# Nanobody variants against a bacterial YjzC family protein

Target, a YjzC family protein from bacteria: MATGVQEFKTGEKCETKGNYAFVRYVDNPQTPLPTINERNIPLDKGDTFPPIKSQNRAAWWRLT

Starting nanobody (numbered sequentially, without an antibody scheme): EVQVVESGGGLVQPGGSLRLSCAASGFSSTSVILFMAWYRQAPGNQHERVAIINSDGFAMYRDSVKGRFTISRDNAKNTGYLQMNSLKSEDTAVYYCATILSSIEDPNELFYYWGQGTQVTVSS

Here is the predicted structure of the unmutated complex.
Amino acid sequence: MATGVQEFKTGEKCETKGNYAFVRYVDNPQTPLPTINERNIPLDKGDTFPPIKSQNRAAWWRLT
Amino acid sequence: EVQVVESGGGLVQPGGSLRLSCAASGFSSTSVILFMAWYRQAPGNQHERVAIINSDGFAMYRDSVKGRFTISRDNAKNTGYLQMNSLKSEDTAVYYCATILSSIEDPNELFYYWGQGTQVTVSS
């Protein structure tokens, strides 16, 4: 686990409703950054953490 | 003065279809609606998100409506839509449109603007 901040990976189920911000891609390289519209996603309990669709890549997400 | 107005609700038999519309207005010319979303609330239940769509057209759905509901939006008109097919009695609820923008100061802070709701009733 990340120190002090929990991160969630594409494909995991959301347990806590809220706005989630992109942290980083699961794999390298860390470029290009997601589009501005993909850097945040509001999720409800039971939603699946999405990939970054523009890059078709898995991502780590953090509750903001 | 931001306004969000839903329409298209009504009474329909199981297996029927409805199309909800959400008209958003009053945003400044520099604002971008990041998401449009549909939520619903049945009596005695918590408010739940049904579908959400970003400005690029990427959509997510609640599992119980996948394959039956389709969210879309027309960015030029600031209008969103929810096509509801194969309706079931458990879809009965008041449906609310939300338009979601980021804060200018913190793009991770989201602001929600809600409509007043439109009733959908699925009953034989």

All structures and binding outcomes described here were predicted by a model, and none was measured in a laboratory.

## Design 1: F58->Y and I100->V

In the starting binder, F58 of CDR2 lay against target P50 and K53, while I100 of CDR3 only grazed target P42. With both edits, computed binding went down, and the start remained the working design. The variant could not be placed reliably, leaving it unclear whether the added hydroxyl or the shorter aliphatic side chain was responsible.

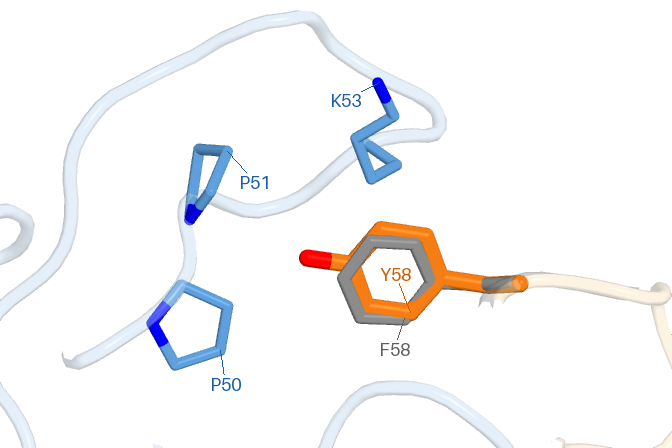
F58->Y overlaid on the earlier pose, with the old side chain in gray, the new one in orange and target P50, P51 and K53 in blue. Each close-up shows one of several predicted models, with close polar atoms joined by dashes; the description keeps to bonds found in a majority of the models.

## Design 2: F35->Y and F58->D

Two binder phenylalanines were replaced: F35 of CDR1, which covered target I41 and P42, and F58, which met target P50 and K53. Predicted affinity was lower, and neither edit was kept. No dependable complex emerged. Both edits brought polar groups to largely nonpolar contacts, where shedding water would probably be costly.

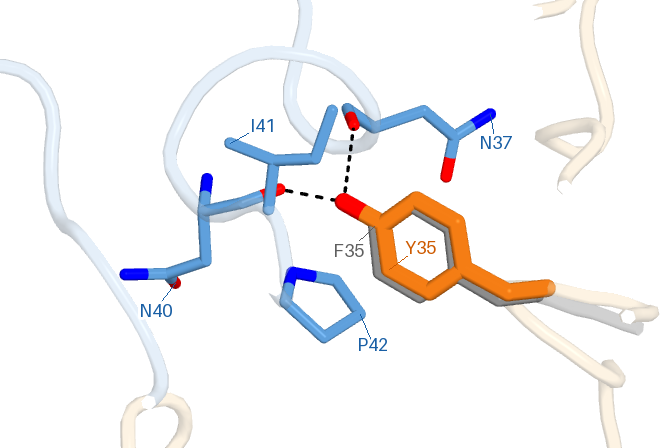
F35->Y beside target N37, N40, I41 and P42.

## Design 3: S55->L

Binder S55 in CDR2 formed a hydrogen bond with target N37. With leucine there, the modelled interface improved greatly, and this became the working design.

L55 gave up the hydrogen bond and rested against target N37, and binder L34 gained contact with the same residue. An exposed hydrogen bond competes with water, so covering the asparagine with a larger side chain may have been worth more.

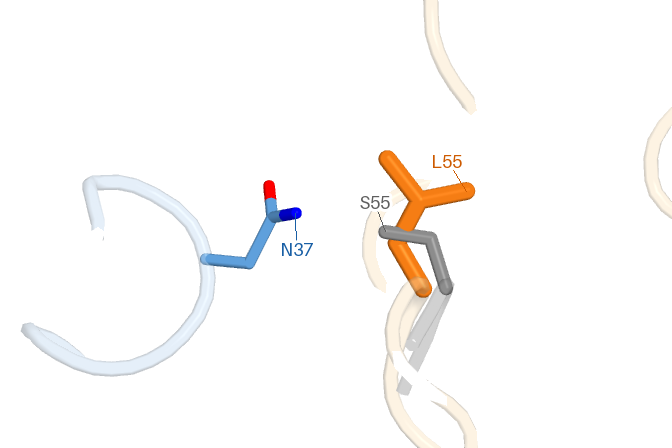
S55->L next to target N37.

## Design 4: F35->I and N108->S

Binder F35 sat on target I41 and P42. Binder N108, in CDR3, hydrogen-bonded to target N40, touched target T64 and made a backbone hydrogen bond to target N19. Computed binding went down sharply, and both edits were dropped. The binding geometry was uncertain, but either smaller side chain could have left a gap at the interface.

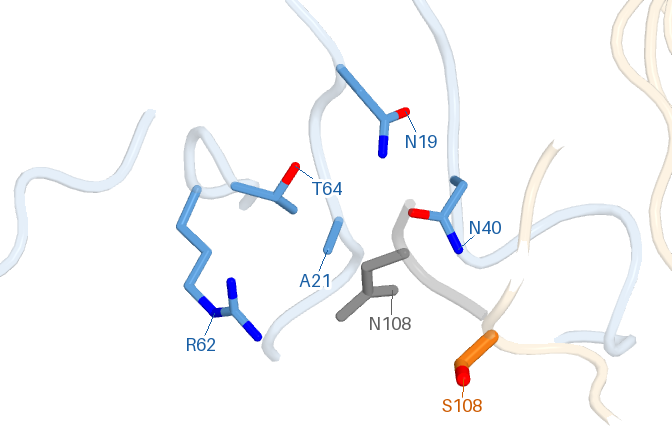
N108->S overlaid on the earlier pose, near target N19, N40 and T64.

## Design 5: D56->K and N108->D

Binder D56 in CDR2 hydrogen-bonded to target T35 and N37, close to the like charge of target E38, while binder N108 bonded to target N19 and N40. Predicted affinity was much lower, so the working design stood.

The model found no trustworthy arrangement. Lysine might have complemented target E38, but it could not accept hydrogen bonds as aspartate did. At position 108, aspartate replaced a neutral amide with a charge, which may also have been costly.

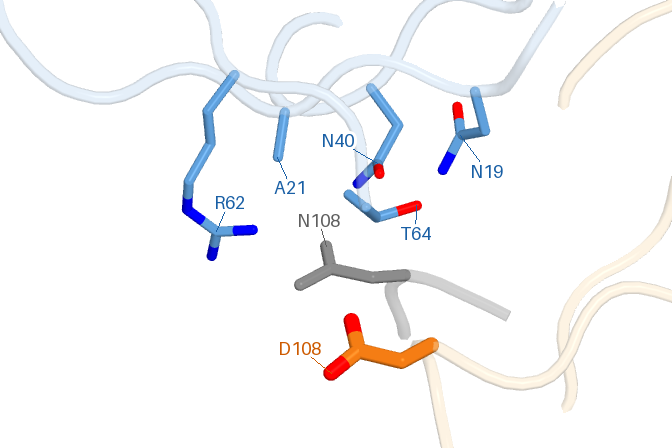
N108->D superimposed on the earlier pose, with target N19, N40, R62 and T64.

## Design 6: M60->L and N108->Q

Binder M60 in CDR2 stretched across target I41, L43, D47 and P50, and binder N108 engaged target N19, N40 and T64. The modelled interface deteriorated, and the pair was set aside.

L60 reached only target I41. Q108 kept the backbone bond to target N19 and the contact with T64 but lost the hydrogen bond to N40. Branched leucine seemed unable to follow the surface as the longer, flexible methionine had, though either loss could have explained the result.

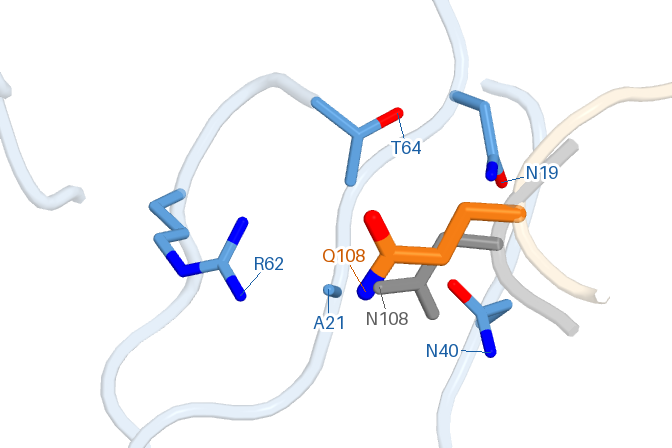
N108->Q among target N19, A21, N40 and T64.

## Design 7: L110->D

Binder L110 in CDR3 leaned on target N19 and P42. This single edit sent computed binding steeply down, and leucine was retained. The variant had no reliable placement. Aspartate is close to leucine in shape but charged, so the likely cost was putting a carboxylate against the nonpolar proline ring.

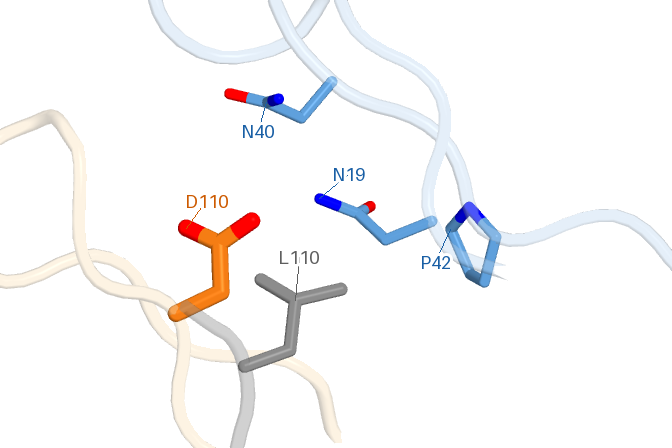
L110->D facing target N19, N40 and P42.

## Design 8: F58->L and N108->W

The ring of binder F58 contacted target P50 and K53, and binder N108 lay among target N19, N40 and T64. Predicted affinity was far lower with the two edits, and neither was carried forward. New contacts could not be assigned. Leucine may have covered the proline less well than a flat ring, or tryptophan may have been too bulky for its site.

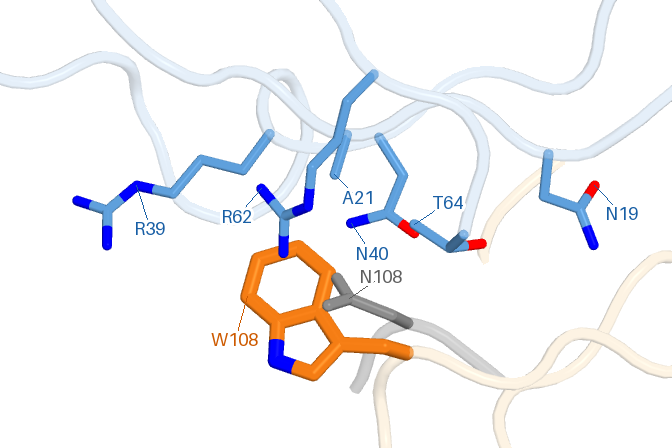
N108->W with target N19, R39, N40 and T64.

## Design 9: F58->N and N108->G

The same binder positions received smaller residues, replacing the ring against target P50 and K53 and the amide beside target N40. The modelled interface deteriorated severely, leaving the working design unchanged. The model did not settle on a complex. Asparagine offered little nonpolar surface, and glycine probably loosened CDR3 as well as removing side-chain contact.

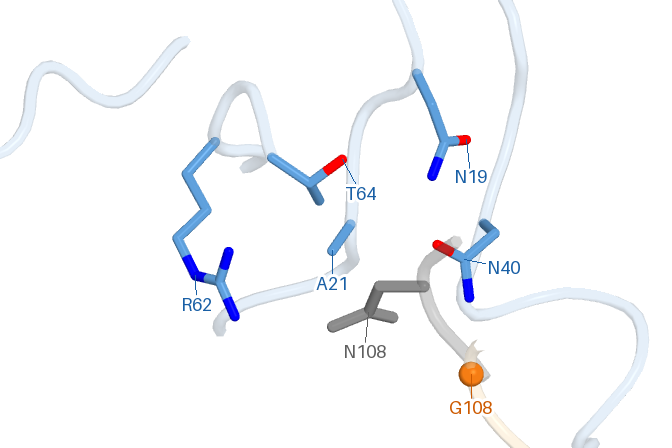
N108->G laid onto the earlier pose, near target N19, N40 and T64.

## Design 10: L34->W and P107->N

Binder L34 in CDR1 rested on target N37, whereas binder P107 in CDR3 just brushed target N40. Computed binding went down by a wide margin, and the edits were discarded. With no credible geometry, the cause stayed open. The large indole may have crowded target N37, or asparagine may have given up proline's rigidity with nothing in return.

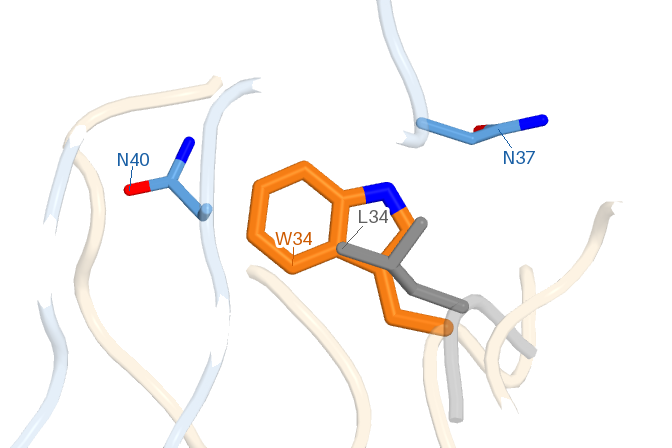
L34->W beside target N37 and N40.

## Design 11: L34->Q and P107->Y

Binder L34, against target N37, became a polar amide, and binder P107, at the edge of target N40, became aromatic. Predicted affinity was much higher, and both edits entered the working design.

Y107 lay against target I36 and made a backbone hydrogen bond to target N40, while Q34 only skimmed target N37 and N40. Elsewhere, binder N54 gained a hydrogen bond to the backbone of target N37, and binder N108 lost contact with target T64. The ring's cover of the hydrophobic isoleucine was a plausible source of the gain, but neither edit was tested alone.

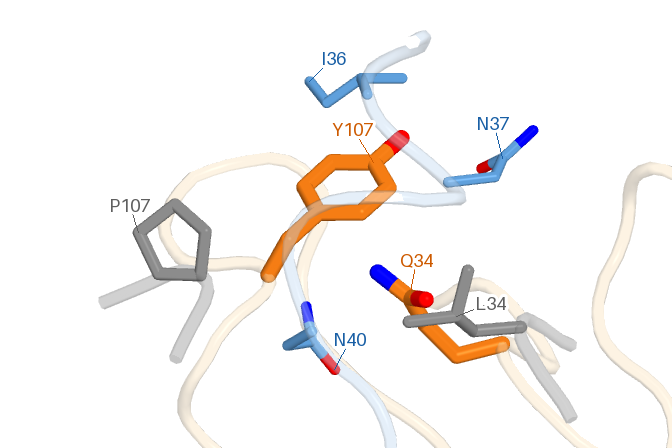
P107->Y and L34->Q with target I36, N37 and N40.

## Design 12: L110->E and Y112->F

In the binder's CDR3, L110 contacted target N19 and P42, and Y112 had only a glancing contact with that proline. The modelled interface deteriorated greatly, and both original residues stayed. No reliable structure was obtained. As in design 7, a carboxylate at position 110 probably suited the proline poorly, although loss of the tyrosine hydroxyl may have contributed.

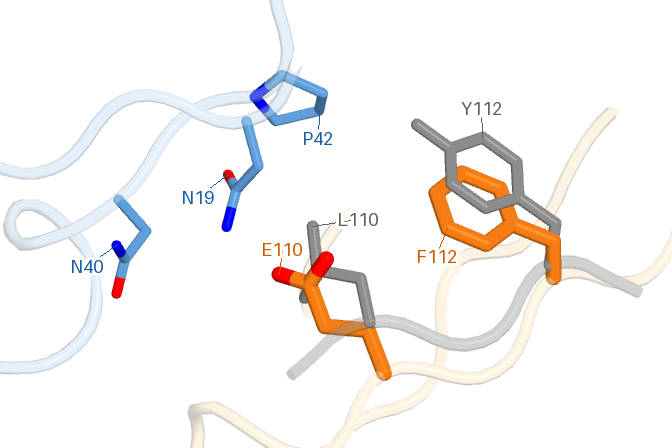
L110->E and Y112->F around target N19, N40 and P42.

## Design 13: N108->Q

Binder N108 now made a backbone hydrogen bond to target N19 and another hydrogen bond to target N40. Lengthening it by one methylene left computed binding about the same, and the edit was not adopted.

Q108 preserved the backbone bond and lay against target N40 without bonding to it, suggesting that this hydrogen bond was replaceable. That pointed to M60->L as the likelier problem in design 6, although the surrounding binder had since changed.

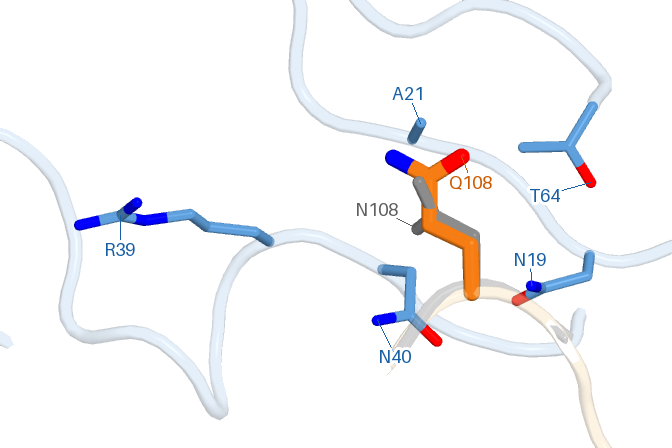
N108->Q near target N19, R39, N40 and T64.

## Design 14: D56->H and F58->M

Both edits fell in the binder's CDR2, where D56 hydrogen-bonded to target T35 and N37 and F58 met target P50 and K53. Predicted affinity was far lower, and the working design was retained. The variant's position on the target was uncertain. Any relief from removing the negative charge near target E38 was apparently outweighed by losing aspartate's hydrogen bonds, the phenyl ring or both.

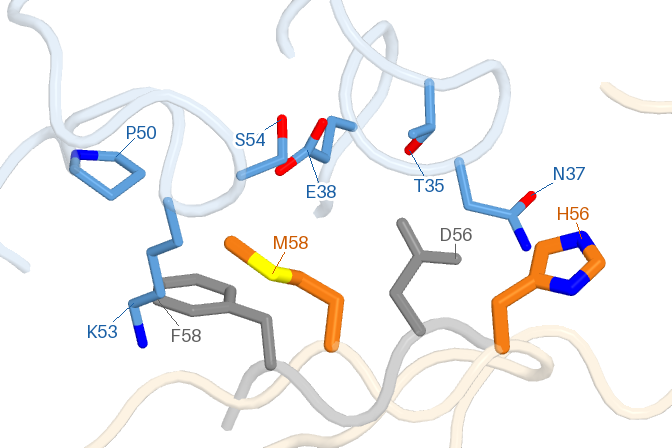
D56->H and F58->M with target T35, N37, E38, P50 and K53.

## Design 15: F35->N and Y107->H

Binder F35 by now spanned target N40, I41 and P42, while binder Y107 covered target I36 and bonded through its backbone to target N40. Computed binding went down heavily, and neither edit was kept. The model gave no dependable contacts. Both replacements were smaller and more polar, which likely reduced hydrophobic contact at two sites at once.

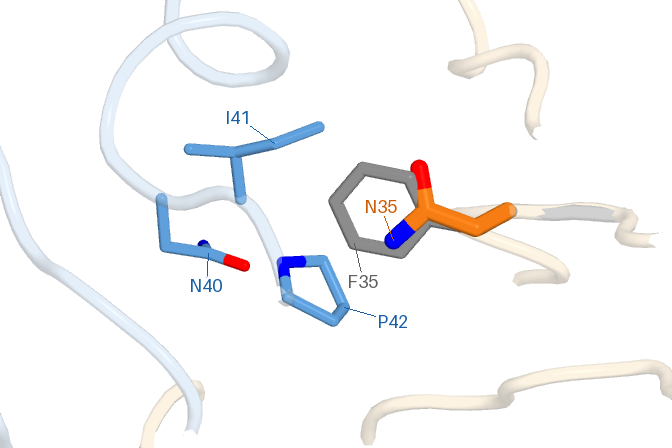
F35->N overlaid on the earlier pose, against target N40, I41 and P42.

## Design 16: F35->M and L110->T

Binder F35 and L110 shared target P42, with the former also reaching target N40 and I41 and the latter target N19. The modelled interface deteriorated sharply, and the pair was rejected. The complex was too uncertain to inspect. Flexible methionine and short, polar threonine may have enclosed the proline less completely.

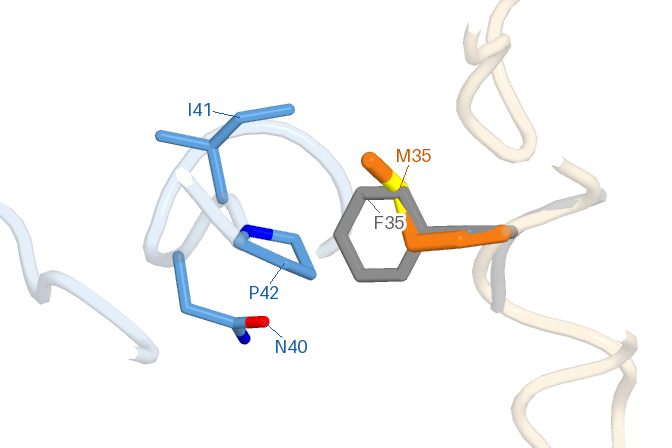
F35->M superimposed on the earlier pose, with target N40, I41 and P42.

## Design 17: F35->I

Here only binder F35, lying across target N40, I41 and P42, was edited. Predicted affinity was much lower, so phenylalanine stayed.

Although the variant could not be placed with confidence, the single edit suggested that hydrophobicity alone was insufficient. A beta-branched side chain probably could not match the ring's reach and flat face. This edit might also have been enough to account for design 4.

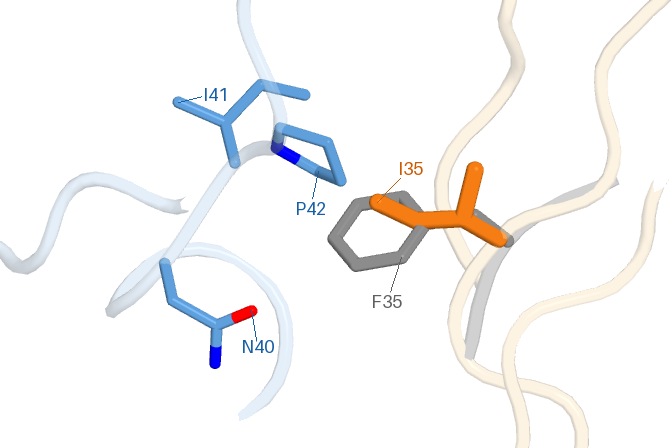
F35->I laid onto the earlier pose, beside target N40, I41 and P42.

## Design 18: V32->R and N108->L

Binder V32 in CDR1 had no consistent contact with the target, and binder N108 hydrogen-bonded to target N19 and N40. Computed binding went up, and both edits were carried forward.

R32 reached target N37 with a hydrogen bond. L108 kept the backbone bond to target N19 and fitted against target N40 and T64. Binder Y107 gained contact with target R39 while losing its backbone bond to target N40. Arginine's reach, leucine's nonpolar surface or both may have supplied the gain.

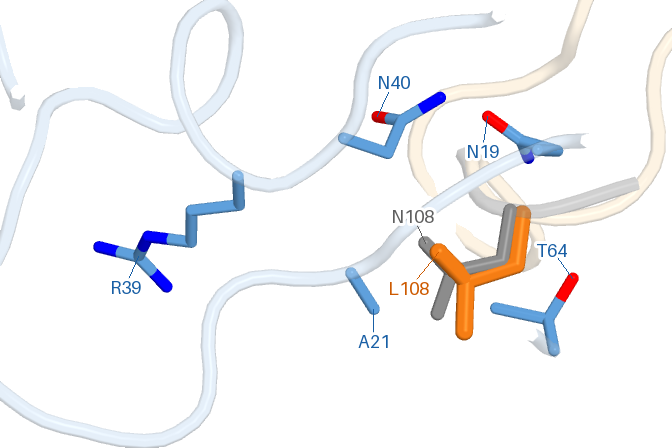
N108->L among target N19, R39, N40 and T64.

## The final design and what the predictions favored

Design 18 was the best overall, with predicted affinity far higher than that of the start. It carried V32->R, L34->Q, S55->L, P107->Y and N108->L.

Final sequence: EVQVVESGGGLVQPGGSLRLSCAASGFSSTSRIQFMAWYRQAPGNQHERVAIINLDGFAMYRDSVKGRFTISRDNAKNTGYLQMNSLKSEDTAVYYCATILSSIEDYLELFYYWGQGTQVTVSS

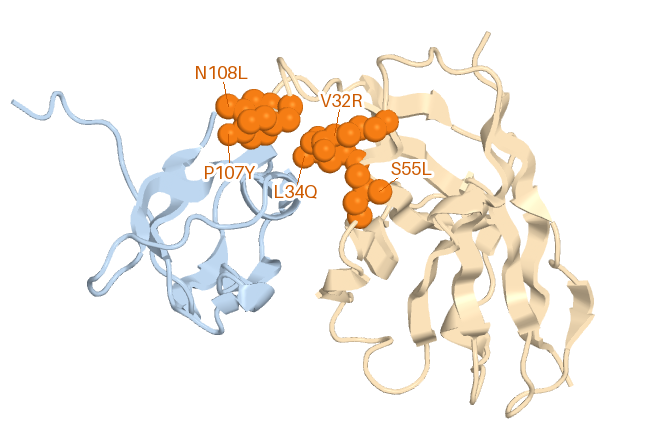
The whole final complex, with the target in pale blue, the binder in pale orange and side chains that differ from the start as orange spheres.

The predictions favored nonpolar cover over target I41, P42, L43 and P50. The binder supplied it with phenyl rings at 35 and 58, a long, flexible methionine at 60 and aliphatic side chains at 52 and 110. Single edits supported the importance of F35 and L110, whereas F58 and M60 were only changed alongside other residues. Next to this patch, framework R49, which was never edited, bonded to the backbone of target P42 and formed a salt bridge with target D47.

Around the target helix, the favored chemistry was mixed. Binder R32, N54 and D56 hydrogen-bonded to target N37, and leucine at 55 served much better than serine. Binder Y107 covered target I36, R39 and N40, and binder Q34 hydrogen-bonded to target N40 in the final model. Binder position 108 held its backbone bond to target N19 as asparagine, glutamine or leucine, suggesting room for a medium-sized, uncharged side chain.

The clearest things to avoid, according to the predictions, were a negative charge at binder position 110 and loss of the ring at 35. On the weaker evidence of paired edits, they also disfavored replacing D56, F58 or M60, placing tryptophan at 34, and using a very small, very bulky or acidic residue at 108.